Editing a minibinder against a bacterial polymerase/histidinol phosphatase domain

The starting design is a 78-residue helical minibinder, and its target is a bacterial polymerase/histidinol phosphatase N-terminal domain-containing protein, possibly just one domain of it. Every structure and binding effect described here is computed, not measured.

Target: MKGDLHCHTTLSDGSLGIEEVIAQAKRMGLDFLAITDHDTLSSSSRAQILGDRYGVKIIQAVELSAWDKKRNEKVHILCYAPQKPNRLEGLCLKSCQIRTECAKDMINKVMERFPIPRDAVMKYTKGSKSIYKSHIMRALISYGYATEFYGSVNDRLFSYPRGECLVTREYPDVNFVLDLIHSSKGVAVLAHPHMFGNIELMKELVEAGKLDGIECFHVSATDTQQRALKKYAEEHDLIVTGGSDFHGLYNSTMTHIGKFTTDEENLEKLFKLIHLNAKKAKKVGEASDIQAKEDTSTAEEASAEE

Starting design: SEDLDLLKDMAEKFFNGDDKTKKEISKLMKELEKLEDKVEEADDDDDDDDDEEDEEKLGELFDKLYFLIQEAYFDASV

Modelled complex:
Amino acid sequence: MKGDLHCHTTLSDGSLGIEEVIAQAKRMGLDFLAITDHDTLSSSSRAQILGDRYGVKIIQAVELSAWDKKRNEKVHILCYAPQKPNRLEGLCLKSCQIRTECAKDMINKVMERFPIPRDAVMKYTKGSKSIYKSHIMRALISYGYATEFYGSVNDRLFSYPRGECLVTREYPDVNFVLDLIHSSKGVAVLAHPHMFGNIELMKELVEAGKLDGIECFHVSATDTQQRALKKYAEEHDLIVTGGSDFHGLYNSTMTHIGKFTTDEENLEKLFKLIHLNAKKAKKVGEASDIQAKEDTSTAEEASAEE
Amino acid sequence: SEDLDLLKDMAEKFFNGDDKTKKEISKLMKELEKLEDKVEEADDDDDDDDDEEDEEKLGELFDKLYFLIQEAYFDASV
């Protein structure tokens, strides 16, 4: 039993739709998939239906944009199975607004360097609630100024933190994001701690009891870093996750669905916590229990091993 | 409760609204505390309609307060 708990679709900055990503997960022999599009939970109902059709169990998820105020750095927080997902809607909307404002400024800077029409990027944003750097790169590829998403042009223009066209604004405070995840009865996992230099933040958040897990297996970490993260997470009784961070056809890293996975032991820990959160979120009345029953049956399977 | 403690902590740490919003949050927080105590005190296995109504109202108060805290934090009136 294994799952890929980190991937993206056209609902954010990936190039493949939900069905195509789920079909690839089945072909790779995965039992579980979490679609963690940036700052949106829009995939949930359709993903569950398609998952049942393909025989892959879908964990509702989102990758939330956050900010480390002490270090003035980006951080991403994965949220799994929020039992009250409407509590995250305002946060998601605000983060999409911030990203769209950044993207508009970045497009203006790109247009100063590359003759593309003002709206060239917009045709690639269909299905998404925001404008992503990958949409800008698709426009540049379409006009012949770049040959791949994550090559020399992307590095020159958008590499964090000093890309020539990069515009960065603060996302919501990471402590606010984490508190809001827990208010939604979701599971909070720190994404790819090495990608943005979040190791010191990770230690602070763990000491404060703010995290439920750490994404230890990810393309941004070396084998040595993955082992160190896993050891650290286990020493603090945290869930150890892994995910491909798959973005589709223009992926620069040779990552594919299932390249990095979460093992059976950690999936069982995740489902146990999801079950506990569902019980805490349970509403009055038996009619309201019907939707939670599907999520609870997954968690009940894990808890039945006691 | 742990839910109430989290809500209070968020309201204190992340408030960025005007005095009117702060007063409304404070008023609703007191109302929430009173209703939570009422629901906890009446915690038995009887399916009294008053108990179910109070628990639904409690959930609605939590949701309203989280909405107000988010609005205040993001300064939506800017």

The binder lays its first and third helices against a largely helical surface. Its Met10, Phe14, Gln70, Tyr73 and Phe74 gather around target Phe176. Nearby, binder Asp3 and Asp63 form salt bridges with target Lys185 and Arg87, respectively. All edits are to the binder, and each round starts from, and is compared with, the best design so far.

1. The edits, both in helix 3, are glutamate 55 to arginine and phenylalanine 62 to glutamate. Glu55 rests on target Val284, and Phe62 grazes target Arg87. The modelled interface improves, and both edits are kept. Arg55 only skims target residues 283–285, while Glu62 bridges to Arg87 and lies against Val284. The new charge pair is a plausible cause, though neither edit is tested alone.

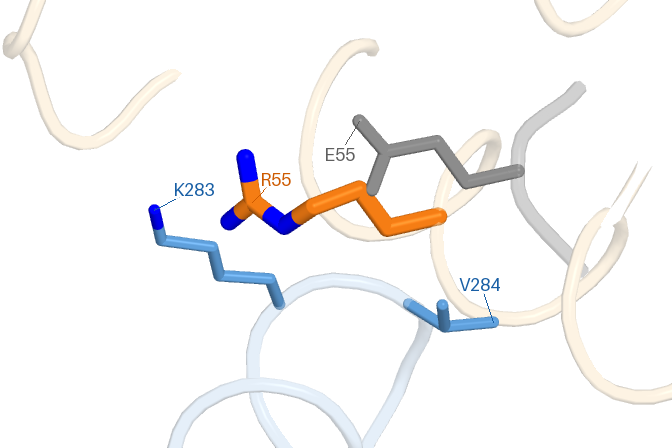
Glutamate 55 to arginine near Lys283 and Val284, with the old side chain gray, the new one orange and target residues blue. Here and below, any dashes link polar atoms that lie close in one sampled model; the text follows the consensus of the predictions, so the two can differ.

2. Next come methionine 10 to threonine and arginine 55 to alanine. Met10, in helix 1, lies against target Phe176, Asp179 and Leu180; Arg55 has only its glancing contacts. Predicted affinity decreases sharply, and no reliable pose emerges. Short, polar threonine probably cannot cover the surface that methionine does, but Ala55 may contribute.

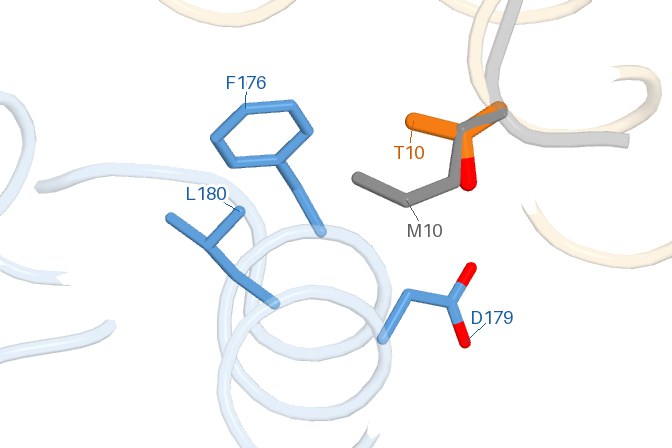
Methionine 10 to threonine, overlaid on the earlier pose, with target Phe176, Asp179 and Leu180.

3. This round changes glutamate 2 to arginine and aspartate 3 to phenylalanine. These helix 1 acids pair with target Lys280 and Lys185, respectively. The modelled interface deteriorates severely, leaving the binder's placement uncertain. Removing two acids and adding a positive charge likely suits this lysine-rich patch poorly.

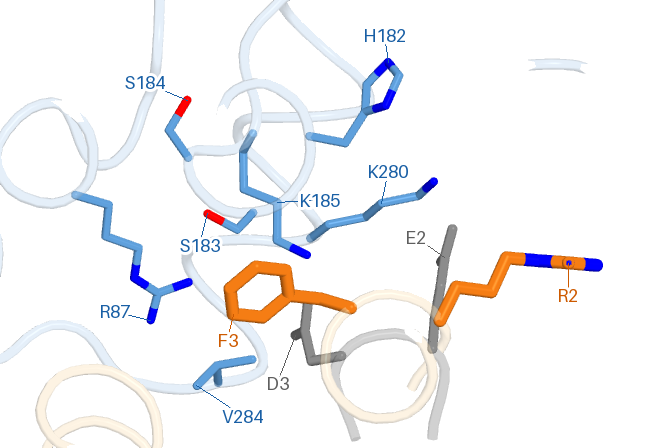
Glutamate 2 to arginine and aspartate 3 to phenylalanine, overlaid on the earlier pose, near target Arg87, Lys185 and Lys280.

4. Methionine 10 to leucine accompanies glutamine 70 to threonine. Both original residues touch target Phe176 and Leu180, and Gln70, in helix 3, also hydrogen-bonds to the target backbone at Arg87 and Leu91. Predicted affinity decreases. Leu10 retains only Phe176, and Thr70 touches target Gly90 and Phe176 without those hydrogen bonds. The binder shifts, gaining salt bridges elsewhere but losing its Leu6 packing. Both replacements may lack the necessary reach.

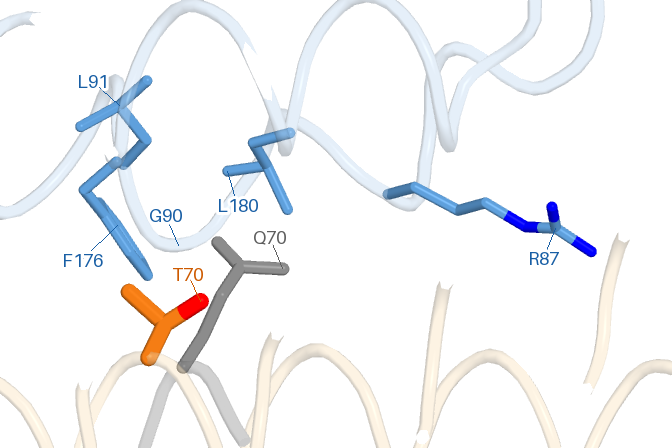
Glutamine 70 to threonine, with target Arg87, Gly90, Leu91, Phe176 and Leu180.

5. In helix 3, the edits are glutamate 56 to aspartate and phenylalanine 74 to leucine. Glu56 brushes target Val284, while Phe74 nestles among target Leu91, Lys94, Pro172 and Phe176. A large decrease in predicted affinity follows. Asp56 has no lasting contact, and Leu74 loses Leu91 and Phe176, suggesting that it underfills this hydrophobic site.

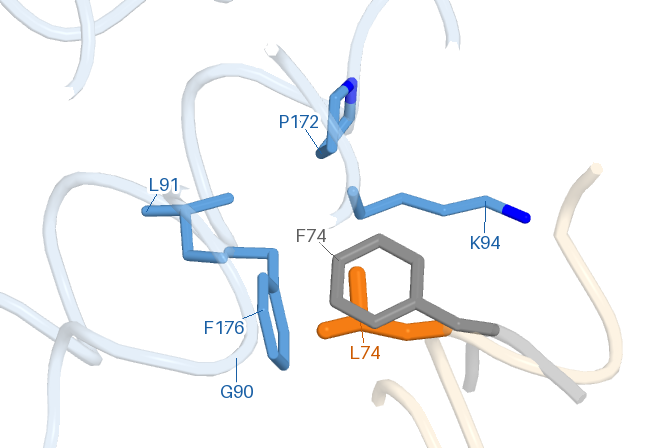
Phenylalanine 74 to leucine, with target Leu91, Lys94, Pro172 and Phe176.

6. Aspartate 63 to asparagine is paired with tyrosine 73 to phenylalanine. Asp63 bridges to target Arg87; Tyr73 lies on target Phe176 and hydrogen-bonds to the backbone of target Asp173. The modelled interface deteriorates greatly, with no dependable pose. Shapes hardly change, so the missing charge, the missing hydroxyl or both probably matter.

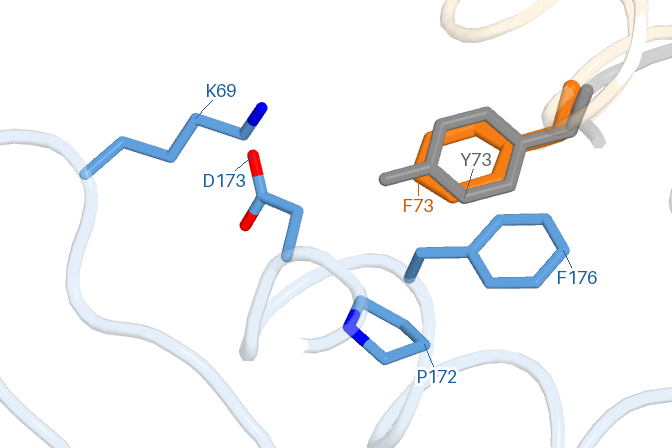
Tyrosine 73 to phenylalanine, overlaid on the earlier pose, with target Pro172, Asp173 and Phe176.

7. The edits are leucine 58 to phenylalanine and phenylalanine 74 to histidine. Leu58, in helix 3, touches target Val284, and Phe74 occupies its hydrophobic site. Predicted affinity decreases steeply, and the binder cannot be placed with confidence. Histidine's smaller, polar ring may suit that site poorly, although Phe58 could share the blame.

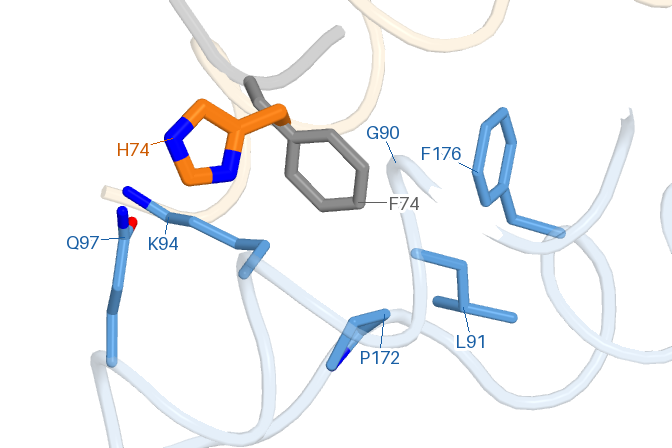
Phenylalanine 74 to histidine, overlaid on the earlier pose, with target Leu91, Lys94, Pro172 and Phe176.

8. Leucine 7 to isoleucine joins glutamate 56 to aspartate. Leu7, in helix 1, has no stable target contact, and Glu56 just reaches target Val284. The modelled interface improves, and both edits carry forward. Neither new residue holds onto the target, so their contacts do not explain the gain, though binder Asp3 adds a salt bridge to target Arg87. That Asp56 is tolerated here points to Leu74 as the problem in round 5.

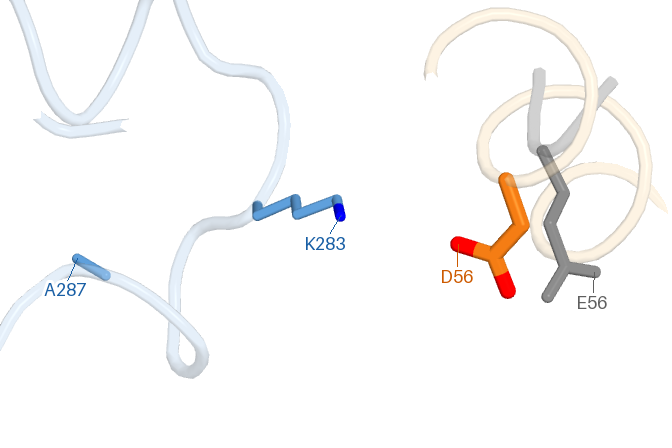
Glutamate 56 to aspartate, with target Lys283 and Ala287.

9. Two helix 3 positions change: glutamate 52 to leucine and tyrosine 66 to phenylalanine. Glu52 makes no consistent target contact, while Tyr66 rests against target Arg87 and Ser183. Predicted affinity decreases. Leu52 stays free, Phe66 keeps both partners, and binder Arg55 gains a hydrogen bond to the backbone of target Lys283. These contacts leave the decline unexplained.

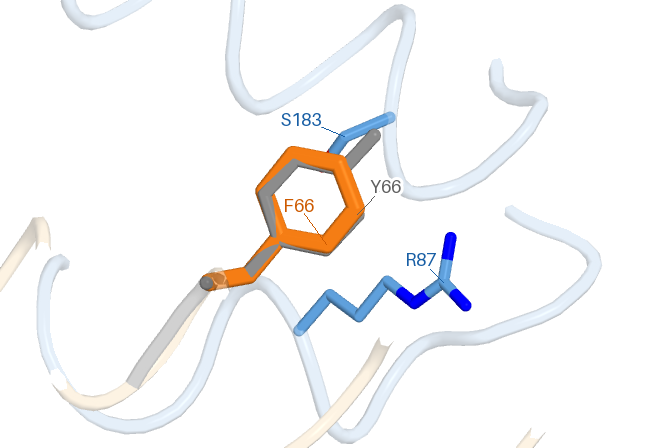
Tyrosine 66 to phenylalanine, with target Arg87 and Ser183.

10. This round tries phenylalanine 14 to histidine and glycine 59 to aspartate. Phe14, in the loop after helix 1, covers target Asn175 and Phe176; Gly59, in helix 3, lightly touches target Lys84 and Arg87. The modelled interface deteriorates. Yet His14 keeps its packing and hydrogen-bonds to target Asp179, while Asp59 bridges to Lys84. Added polarity beside Phe176 may cost more than these bonds return.

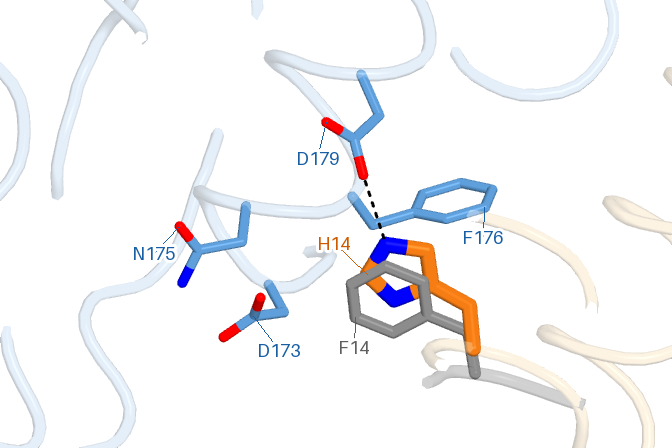
Phenylalanine 14 to histidine, with target Asn175, Phe176 and Asp179.

11. Phenylalanine 14 to tyrosine comes with aspartate 63 to glutamate. Phe14 lies on target Asn175 and Phe176, and Asp63 binds target Asn86 by a hydrogen bond and Arg87 by a salt bridge. Predicted affinity decreases markedly. Tyr14 hydrogen-bonds to target Asp179 and the backbone of Asn175 and Phe176, but binder Leu6 loses Asp179. Glu63 keeps Arg87 and loses Asn86. Either longer side chain may disturb a close fit.

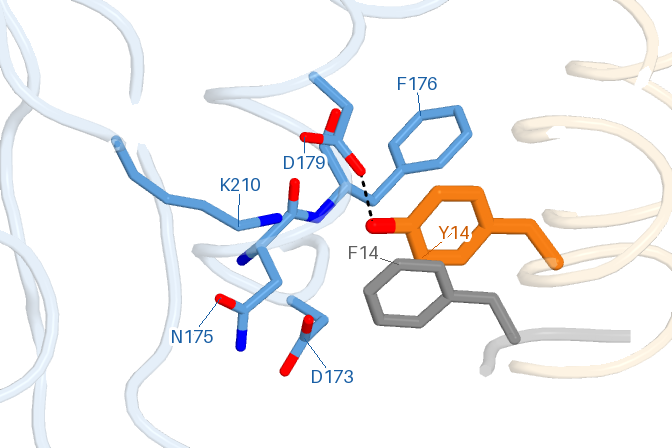
Phenylalanine 14 to tyrosine, with target Asn175, Phe176 and Asp179.

12. Here the edits are phenylalanine 14 to methionine and tyrosine 73 to isoleucine. Both rings contact target Phe176, and Tyr73 also bonds to the backbone of target Asp173. The modelled interface deteriorates drastically, and no credible pose remains. Aliphatic side chains probably cannot replace the combined aromatic packing and hydrogen bond.

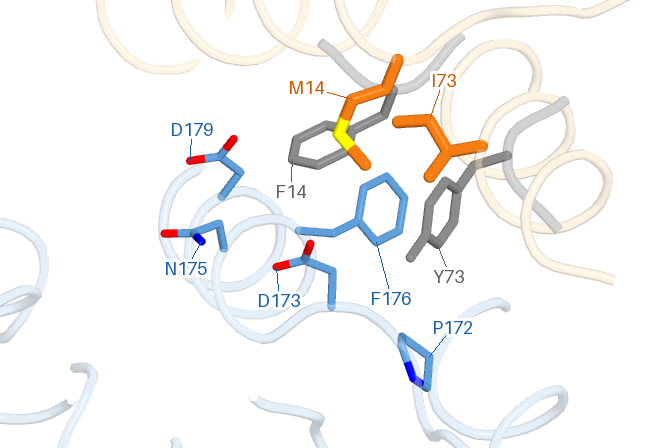
Tyrosine 73 to isoleucine and phenylalanine 14 to methionine, overlaid on the earlier pose, with target Asp173, Asn175 and Phe176.

13. Glutamate 2 to lysine is combined with leucine 58 to phenylalanine. Glu2 now only grazes target Lys280, and Leu58 has no persistent partner. Predicted affinity decreases substantially. Neither replacement engages the target, and binder Asp3 loses its bridge to target Arg87. Charge repulsion at position 2 would fit round 3, but Phe58 also appears in round 7, so either could be responsible.

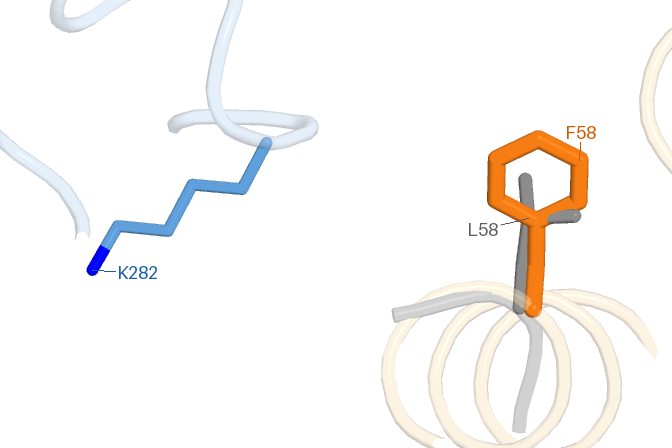
Leucine 58 to phenylalanine, with target Lys282.

14. In helix 3, aspartate 51 to alanine goes with glycine 59 to aspartate. Asp51 has no regular target contact, and Gly59 skims target Lys84 and Arg87. Predicted affinity increases, and both edits are retained. Ala51 remains free, while Asp59 bridges to Lys84. The binder shifts, bringing its Asp3 and Glu62 into salt bridges with target Lys283 and its Leu58 against that same lysine. Better charge matching is the likely benefit, which also makes His14 the stronger suspect in round 10.

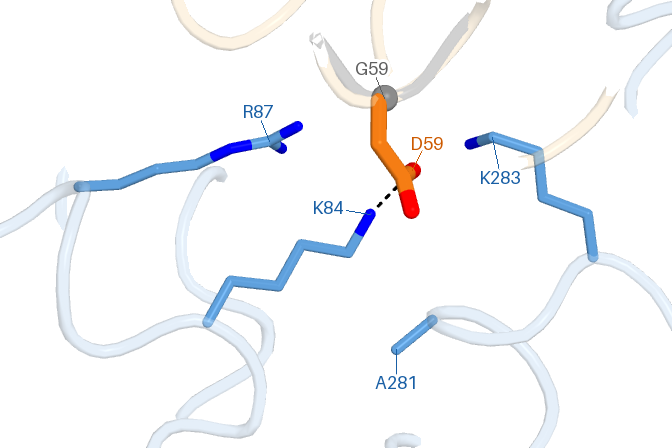
Glycine 59 to aspartate, with the old binder overlaid on the new pose, near target Lys84, Arg87 and Lys283.

15. The edits are glutamate 36 to aspartate, in helix 2, and serine 77 to methionine, in the tail. Neither original residue steadily touches the target. Predicted affinity is essentially unchanged, and the edits are not kept. Asp36 stays free, while Met77 settles on target Tyr171 and Pro172. The pose moves, and new contacts may be offset by binder Asp3 losing target Arg87 and Lys283, and binder Leu58 losing Lys283.

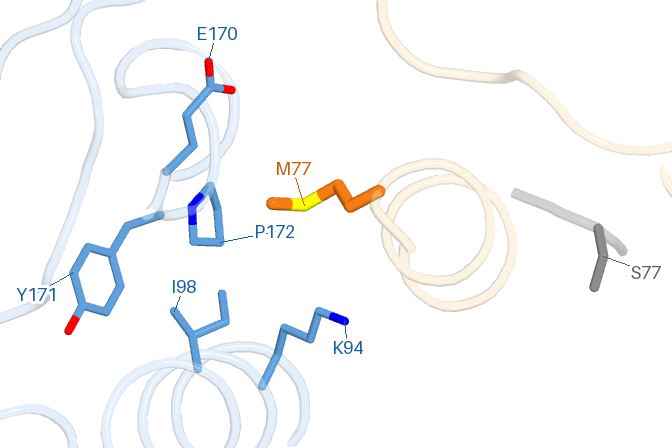
Serine 77 to methionine, with the old binder overlaid on the new pose, near target Tyr171 and Pro172.

The best design overall comes from round 14 and combines the edits of rounds 1, 8 and 14. Its modelled interface is confidently placed and greatly improved over the start.

Final design: SEDLDLIKDMAEKFFNGDDKTKKEISKLMKELEKLEDKVEEADDDDDDDDAEEDRDKLDELEDKLYFLIQEAYFDASV

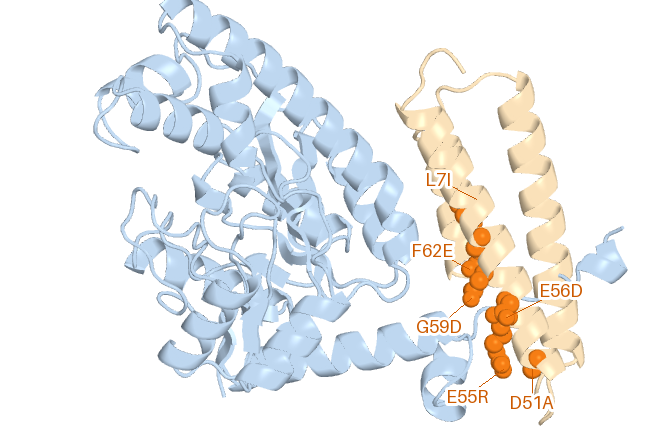
The final complex, with the target pale blue, the binder pale orange and side chains that differ from the start as orange spheres.

What does this target want? Around target Phe176, the predictions favor a long hydrophobic methionine at binder position 10, phenylalanines at 14 and 74, and Gln70 and Tyr73 to hydrogen-bond with the target backbone. Binder Leu6 and Tyr66 extend the packing toward target Ser183. Facing target Lys84, Arg87, Lys185, Lys280 and Lys283, they favor acids at binder positions 2, 3, 59, 62 and 63, with aspartate at 63.

The predictions argue against shortening the central side chains, adding polarity at binder positions 14 or 74, and placing positive charge at position 2. Because edits came in pairs, these single-position preferences remain inferences.